# Redesigning a minibinder for DNA polymerase III subunit chi

The target is DNA polymerase III subunit chi.

Target sequence: MASCRVDFYVPSSDTPDERYTLACRVTEKAFQSGKQVYLYCQTPDQLTQMDERLWTFSLNSFIPHGLLGETDELVRVILGCDDPSPDVAEIVISMANTPVSTFNLFSRVAEIVGTDDSERQLARNRFKFYRDNGVEPVTHKV

Starting binder: NEEDKKEVKEMRKQYEPFIKSDDKVAKEILLKQLERKYEVLSKMPDSEEVRKQKKIFKILIEEVKELLQ

Backbone model:
């Protein structure tokens, strides 16, 4: 039985921009692994922000990406607000408020912690969910 | 210049699997993604770094267009 690795990434500062930049960096690392990646967003506004930021967070980066349902599977980074599916990706990078309840269908879930108090509480709730379901998440303060 | 040529070579490595494919659709997908990056760079405030990256991506776009002709 393959187990899912769960990682929590905590932004180094309290600005909302730092969370989005962190999500871009984590996405880039996942993309470089050669695997299929799903960037799981909470809202359409967040999805739009991440779609643009993946082009702009680094001037020389090139991370082909597109929206779920509109993008050829040759493009390995897919963005969406729909629940993650193993048909779409092996790695989930989550900015959503709720945990990936199907996490054990993926090889990895990377949780991007938000920057204000309510987002931090949502992240603590997600952390508890994974522990209660048999995974010991690893936290990275970046 | 020589620095620009070096950076083009490094960038080309990142999408070489798309280019090596005989599949025209793969190259068309790559072209759309490269054009999106160029468009985004074109909307950024002007700077030496932005101009440099725009030149690099323009070269890459023209190379892929040649492969599609």
């Amino acid at each position: 039985m393959a187990s899912c690795r769960v990682d929590f990434y905590v932004p180094s500062s309290d600005t909302p921009d730092e969370r989005y930049t962190l999500a871009c960096r984590v996405t880039e690392k996942a993309f470089q692994s050669g695997k299929q990646v799903y960037l799981y967003c909470q809202t359409p506004d967040q999805l739009t922000q991440m779609d643009e930021r993946l082009w702009t967070f680094s001037l020389n980066s090139f991370i082909p990406h597109g929206l779920l349902g509109e993008t050829d599977e040759l493009v390995r980074v897919i963005l969406g607000c729909d629940d993650p599916s193993p048909d779409v990706a092996e790695i989930v990078i989550s900015m959503a408020n709720t945990p990936v309840s199907t996490f054990n269908l993926f090889s990895r879930v990377a949780e991007i912690v938000g920057t204000d108090d309510s987002e931090r509480q949502l992240a603590r709730n997600r952390f508890k969910f994974y522990r209660d379901n048999g995974v010991e998440p690893v936290t990275h303060k970046v | 210049n020589e620095e620009d040529k070096k950076e083009v070579k490094e960038m080309r490595k990142q999408y070489e699997p798309f280019i090596k494919s005989d599949d025209k659709v793969a190259k068309e997908i790559l072209l759309k993604q490269l054009e999106r990056k160029y468009e985004v760079l074109s909307k950024m405030p002007d700077s030496e770094e932005v101009r440099k990256q725009k030149k690099i991506f323009k070269i890459l776009i023209e190379e892929v267009k040649e492969l599609l002709q």

Every structure and every binding outcome described here was computed; none was measured.

## F18L/Q33H

The F18L/Q33H mutant was predicted to compromise affinity for the target relative to the parent, here the starting design. In the parent, F18 on helix 1 packed against the target's L74; L18 held no steady contact. On helix 2, the Q33 side chain had hydrogen-bonded to the backbone of the target's H65 while lying against W55, F62 and P64. H33 kept the packing but lost the bond. Binder L41 gained contact with the target's L59. Histidine's ring may simply suit this spot less well than glutamine's flexible amide, though two mutations changed at once. The parent stayed as it was.

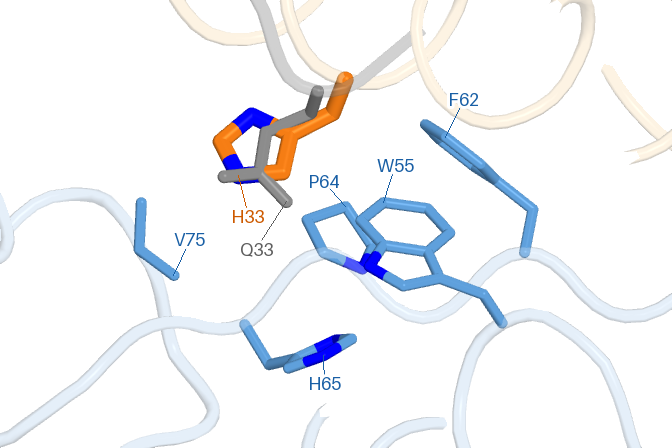
Close-up of Q33H, with the old side chain gray, the new one orange, and the target's W55, F62, P64, H65 and V75 blue. The close-ups each come from a single predicted structure, whose polar contacts are dashed; the text counts only contacts that most of the models share.

## Q14N/F18L

Status of Q14N/F18L: predicted affinity was retained from the parent. Q14, on helix 1, had only brushed the target's F62; N14 rested against F31 instead. This time L18 kept its predecessor's contact with the target's L74, while binder M11 lost F62. Leucine is smaller than phenylalanine but still greasy, which probably let it serve against L74. With no predicted gain, neither mutation was carried forward.

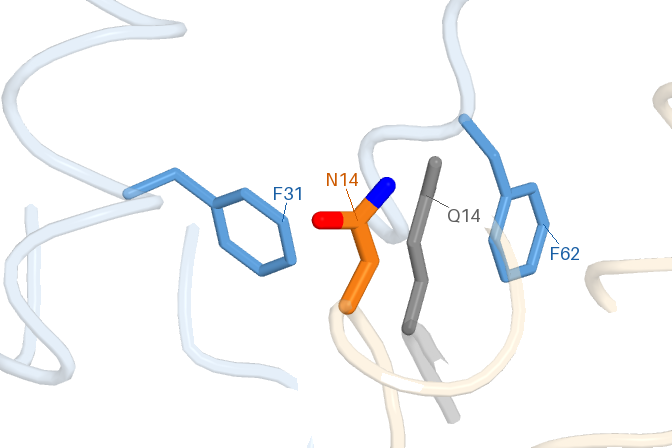
Close-up of Q14N, with the target's F31 and F62.

## Q14N/Q53N/F57H

Next came Q14N/Q53N/F57H, and the predicted call was that it reduced binding. F57, on helix 3, had packed against the target's F62; H57 made only loose contact with L59, S61 and F62. N53, also on helix 3, held the target's L59 and N60 just as Q53 had, and N14 merely grazed R76. Binder K37 picked up F62 but lost its hydrogen bond to the backbone of L59. Histidine is more polar than phenylalanine, so it was plausibly a poorer partner for F62. The parent was kept.

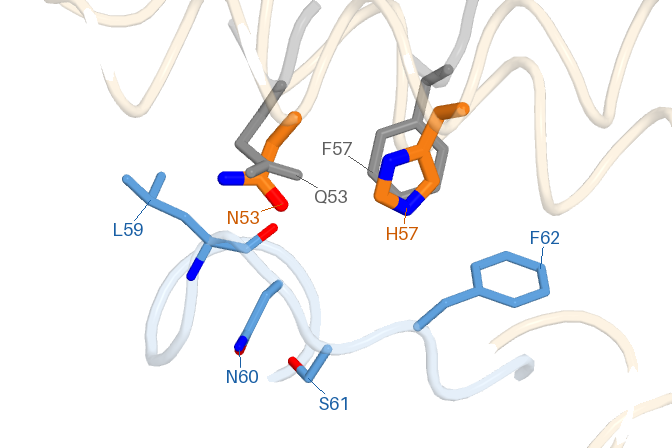
Close-up of Q53N and F57H, with the target's L59, N60, S61 and F62.

## R36V/K37R/L41M

The binding of the R36V/K37R/L41M mutant was assessed next, and it was predicted to be weaker than the parent's. All three positions lie on helix 2. R36 had formed a salt bridge with the target's D51 and packed on W55; V36 kept only the packing. R37 preserved K37's hydrogen bonds to the backbone of W55, S58, L59 and S61, and added contact with F62. M41, like L41, just touched L59. Elsewhere, binder Y15 gained contacts with F31, F62 and P64, while Q53 lost N60. Valine carries no charge, so the lost pairing with D51 may have contributed. None of the three was carried forward.

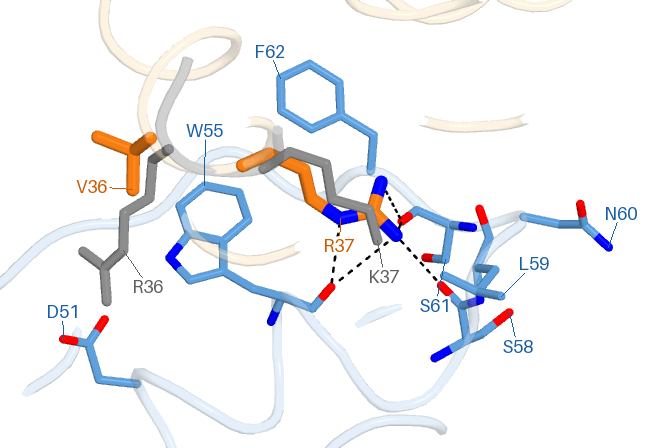
Close-up of R36V and K37R, with the target's D51, W55, S58, L59, N60, S61 and F62.

## L30F/Q53L

Assessed for binding to the target, the L30F/Q53L mutant was predicted to bind about as strongly as the parent. F30, on helix 2, packed against the target's F62 as L30 had. L53 kept Q53's contact with L59 but gave up N60. Around them, binder Y15 gained a hydrogen bond to the backbone of F62 and contact with P64, and F18 reached V75; M11 lost F62 and M44 lost T56. Phenylalanine and leucine are both greasy, which may be why F62 accepted either. The parent again stayed in place.

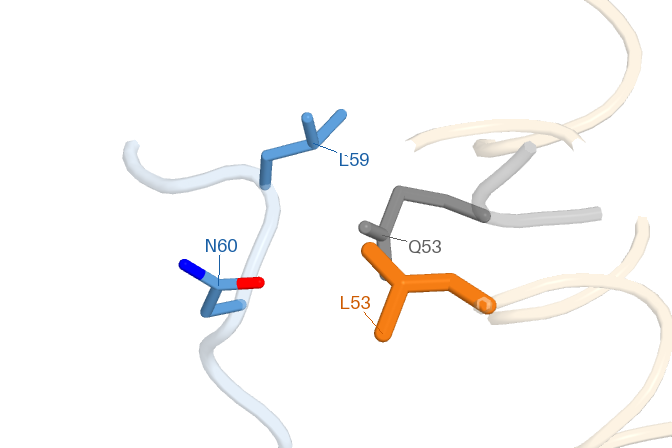
Close-up of Q53L, with the target's L59 and N60.

## K6R/E7Q/F18L

Relative to the parent, K6R/E7Q/F18L was predicted to make the molecule a better binder of the target. All three residues sit on helix 1. R6 had no steady contact with the target, and neither had K6. E7 had none either, while Q7 just reached N60. L18 packed on the target's L74, as F18 had. These contacts barely differ from the parent's and do not explain the gain, nor can it be assigned to one mutation. All three were carried forward, giving a new parent.

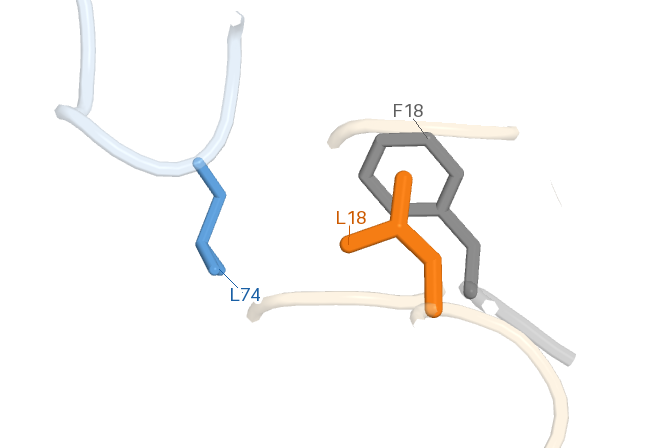
Close-up of F18L, with the target's L74.

## Q33H/Q53N

The Q33H/Q53N mutant was predicted to compromise affinity for the target. H33 again lay against the target's W55, F62 and P64 without Q33's hydrogen bond to the backbone of H65. N53 held L59 and N60, as Q53 had. Binder F57 gained N60, but K37 lost its bond to the backbone of L59. Histidine once more looked like a poor stand-in for glutamine at 33, although it did not change alone. The parent was unchanged.

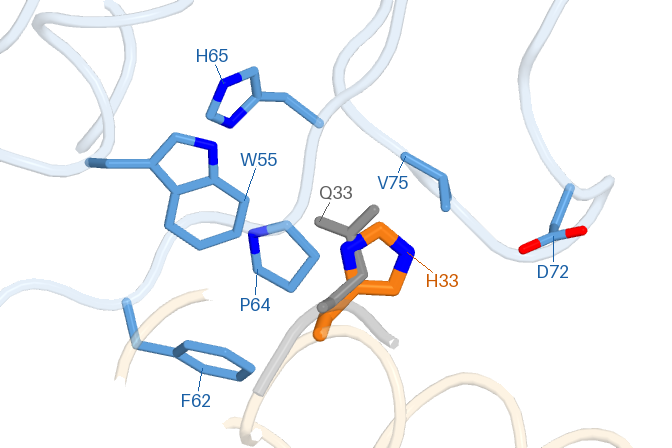
Close-up of Q33H, with the target's W55, F62, P64, H65, D72 and V75.

## M11V/Q53N

Status of M11V/Q53N: predicted affinity improved over the parent. V11, on helix 1, packed against the target's F62, as M11 had, and N53 kept both L59 and N60. Two contacts appeared nearby: the side chain of binder Q14 hydrogen-bonded to the backbone of F62, and F57 packed on N60. Valine is smaller than methionine but still greasy, so it could plausibly keep F62 covered. Which mutation brought the gain is not isolated. Both were carried forward.

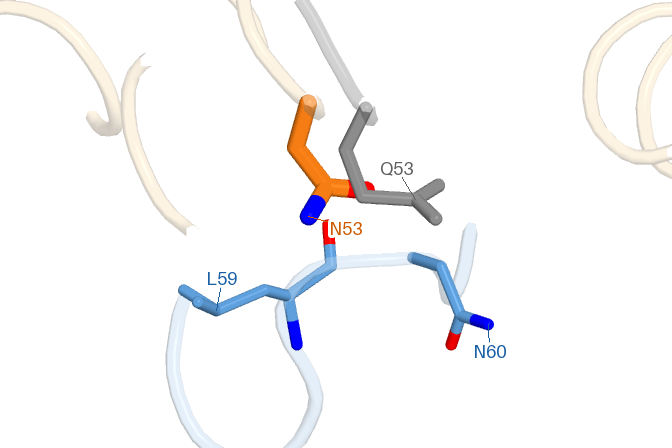
Close-up of Q53N, with the target's L59 and N60.

## Q14S/Q33H/F57H

For Q14S/Q33H/F57H, the predicted call was a large reduction in binding. S14 lost Q14's hydrogen bond to the backbone of the target's F62 and rested on F31. H33 lost the bond to the backbone of H65. H57 gave up firm packing on N60 and F62 for slight contact with L59, S61 and F62. Binder L18 gained L74 and N53 a bond to the backbone of N60, but K37 and E49 each lost a contact with L59. Several losses came together, and serine's short side chain may have been one cause. The parent was retained.

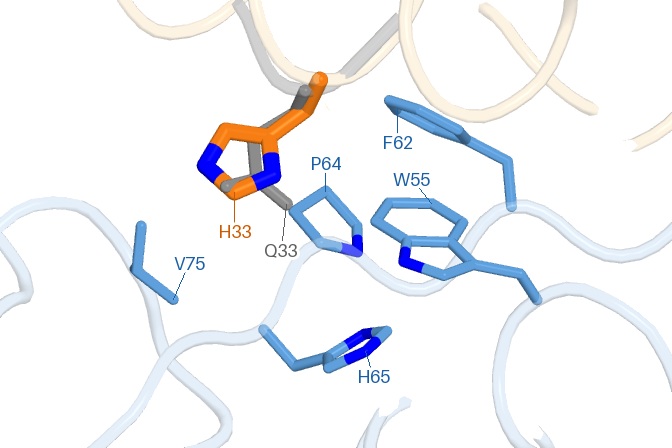
Close-up of Q33H, with the target's W55, F62, P64, H65 and V75.

## R36M/V50E

Binding of the R36M/V50E mutant was predicted to be weaker than that of the parent. In this parent, R36 packed on the target's W55 but no longer paired with D51, and M36 packed there too. On helix 3, E50 touched the target's L59 as lightly as V50 had. The listed contacts therefore do not explain the loss. Swapping a greasy residue for a charged one beside L59 may have cost something, but that is only a guess. Neither mutation was kept.

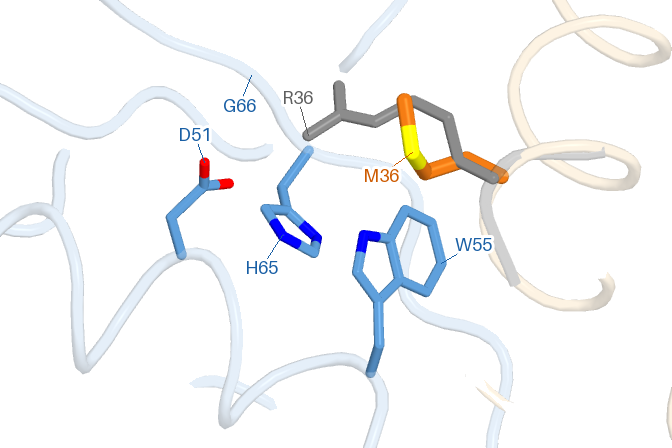
Close-up of R36M, with the target's D51, W55, H65 and G66.

## Q14S/L41K/V50T

The Q14S/L41K/V50T mutant was predicted to bind the target far less strongly than the parent. In the parent, Q14 hydrogen-bonded to the backbone of the target's F62, while L41 and V50 each lightly touched L59. For the mutant, the modelling did not settle on a trustworthy placement, so there are no new contacts to interpret. Lysine and threonine are more polar than the residues they replaced, which may suit greasy L59 less. The parent stayed.

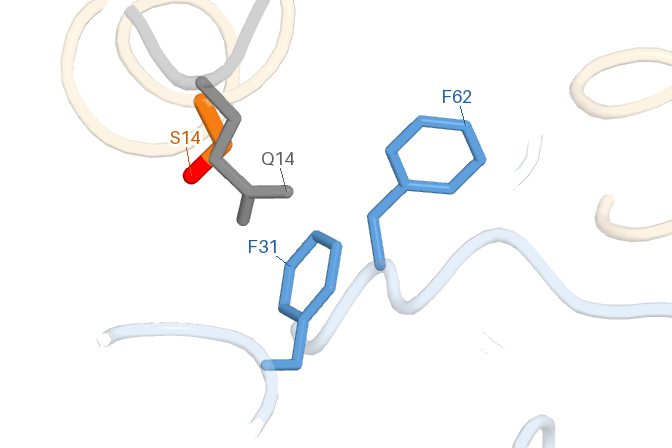
Close-up of Q14S, with the mutant laid onto the earlier design's pose and the target's F31 and F62 shown.

## L34Q/V40F

Relative to the parent, L34Q/V40F was predicted to make a much poorer binder of the target. Both positions are on helix 2. Q34 still lay against the target's F62, where L34 had been. F40 kept V40's contact with W55 and added E52 and T56. More contact at 40 evidently did not rescue the pair. Glutamine is polar, so it was probably a worse match for F62 than leucine. Neither mutation was carried forward.

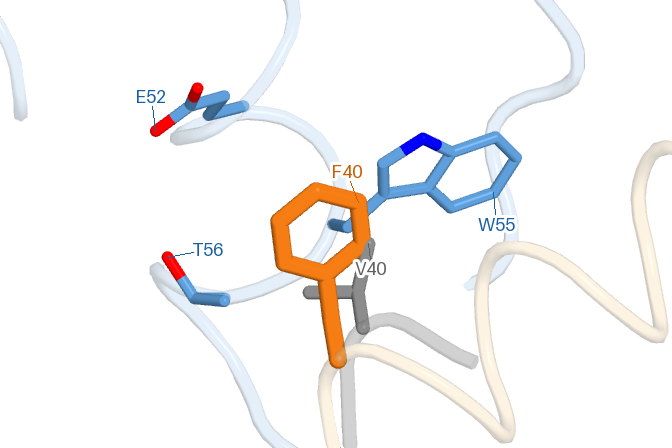
Close-up of V40F, with the target's E52, W55 and T56.

## D23R/M44L

The D23R/M44L mutant was predicted to boost affinity for the target. D23, in the loop between helices 1 and 2, had made no steady contact; R23 formed a salt bridge with the target's D72 and packed on L74. L44, in the next loop, touched T56 and L59 more lightly than M44 had. Binder L18 gained L74, while Q14 lost its bond to the backbone of F62. Replacing a negative charge with a positive one near D72 is a likely contributor, though M44L came with it. Both were carried forward.

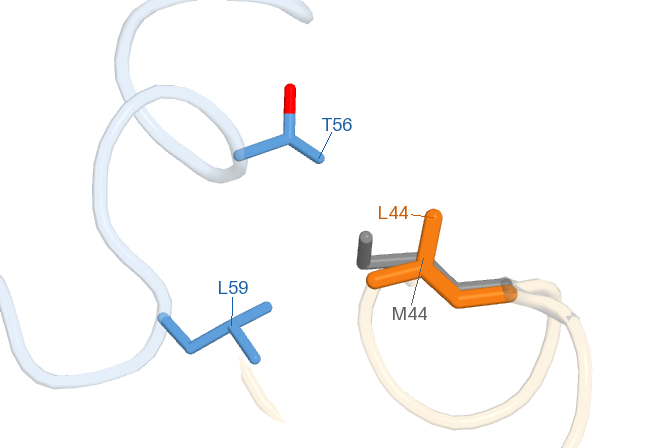
Close-up of M44L, with the target's T56 and L59.

## V25R/L30M/V40P

Status of V25R/L30M/V40P: predicted affinity was greatly diminished versus the parent. R25, on helix 2, formed a salt bridge with the target's D72, but binder R23 lost its own, along with L74. M30 left F62 for faint contact with P64 and L74, and P40 exchanged W55 for T56. L18 also lost L74. Binder R36 regained its salt bridge with D51 and bonded to the backbone of H65, and Q33 reached V75. Proline tends to disrupt helices, which may have outweighed these gains. The parent was kept.

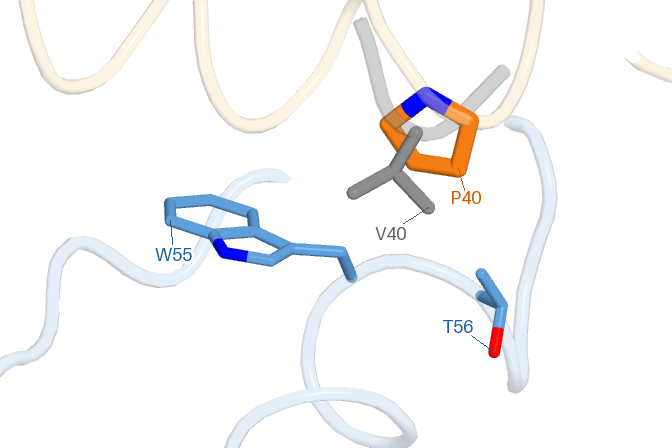
Close-up of V40P, with the target's W55 and T56.

## E16A/Q33H

With E16A/Q33H, the predicted call was again a large reduction in binding. Position 16, on helix 1, had no steady target contact before or after. H33 kept the target's F62 and P64, gained V75 and a hydrogen bond to D72, but lost W55 and the bond to the backbone of H65. Binder Q14 regained its bond to the backbone of F62. The new bond to D72 apparently did not compensate for losing glutamine. The parent stood.

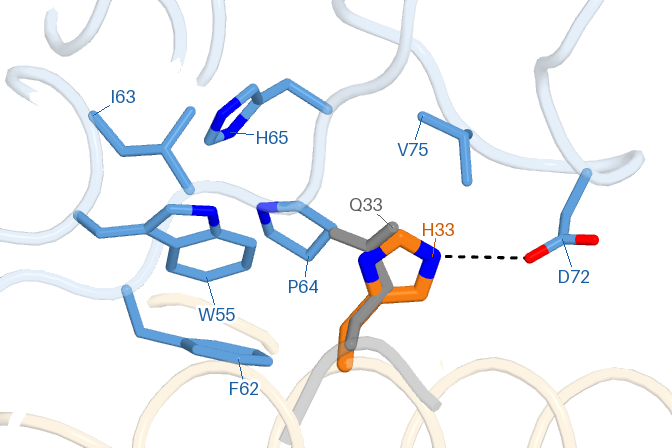
Close-up of Q33H, with the target's W55, F62, I63, P64, H65, D72 and V75.

## Q33H/F57H

The Q33H/F57H mutant's binding was predicted to be far weaker than the parent's. Here H33 kept every contact Q33 had made, including the hydrogen bond to the backbone of the target's H65. H57, however, only skimmed L59 and N60, where F57 had packed on N60 and F62. Binder V11 shifted from F62 to N60, L18 lost L74 and N53 lost N60, although Q14 gained F62. Losing a large greasy side chain at 57 probably hurt. Neither histidine was carried forward.

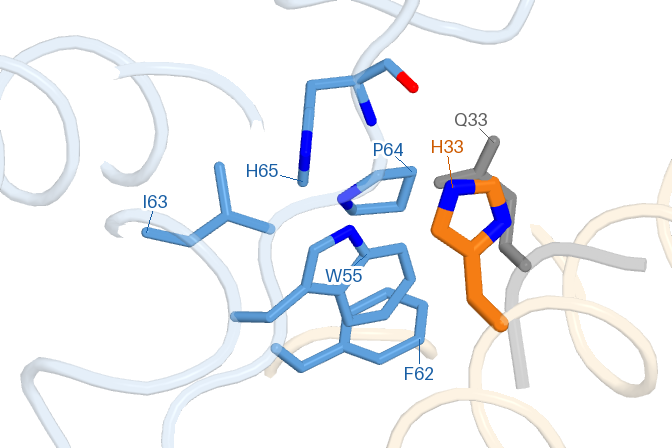
Close-up of Q33H, with the target's W55, F62, I63, P64 and H65.

## I29L/L30A

The I29L/L30A mutant was predicted to bind the target less strongly than the parent. L29, on helix 2, packed on the target's V75 rather than on D72 and L74. A30 made no steady contact, where L30 had packed on F62. Binder Q14 gained F31 and F62, and V50 gained L59. Alanine is probably too small to fill leucine's place against F62. The parent therefore remained the best design.

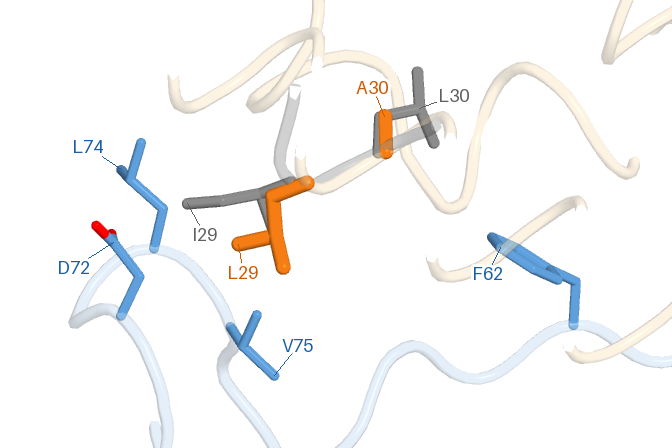
Close-up of I29L and L30A, with the target's F62, D72, L74 and V75.

## The final design

The overall best carried K6R, E7Q, M11V, F18L, D23R, M44L and Q53N, and was predicted to bind far better than the starting design.

Final binder: NEEDKRQVKEVRKQYEPLIKSDRKVAKEILLKQLERKYEVLSKLPDSEEVRKNKKIFKILIEEVKELLQ

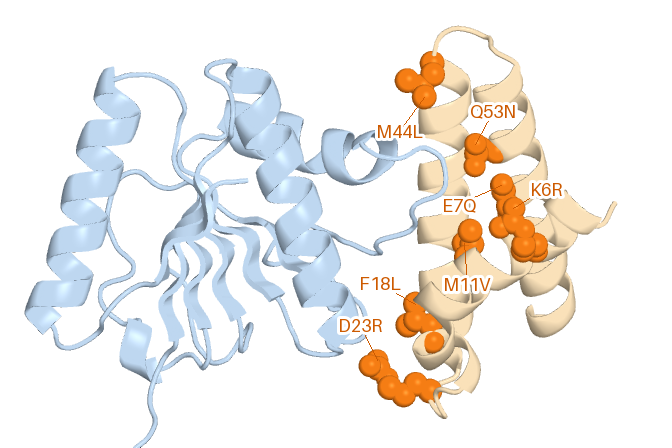
The whole final complex, with the target pale blue, the binder pale orange, and side chains that differ from the start shown as orange spheres.

## What this target wants from a binder

The predictions favor a greasy surface around the target's F62, supplied by binder positions 11, 15, 30, 34 and 57. Valine served at 11, and phenylalanine was tolerated at 30. Alanine at 30, glutamine at 34 and histidine at 57 appeared only in losing mutants, always with other mutations.

Position 33 favors glutamine. Histidine lost in every combination tried, even when it kept the same contacts, so the hydrogen bond to the backbone of H65 cannot be the whole story.

Near the target's D72 and L74, the predictions favor a positive charge at 23 and a greasy residue at 18. Leucine at 18 appeared in losing, neutral and winning mutants, so its own effect is unsettled.

Around the target's W55, keeping R36, K37 and V40 is the safer choice: every mutant that changed them lost, though never one mutation at a time. Proline at 40 is best avoided. Along L59 and N60, position 53 is forgiving: asparagine kept both contacts, and leucine was tolerated.

Finally, more contacts did not guarantee a better prediction. Matching the character of the side chain to its neighbors on the target was the more useful guide.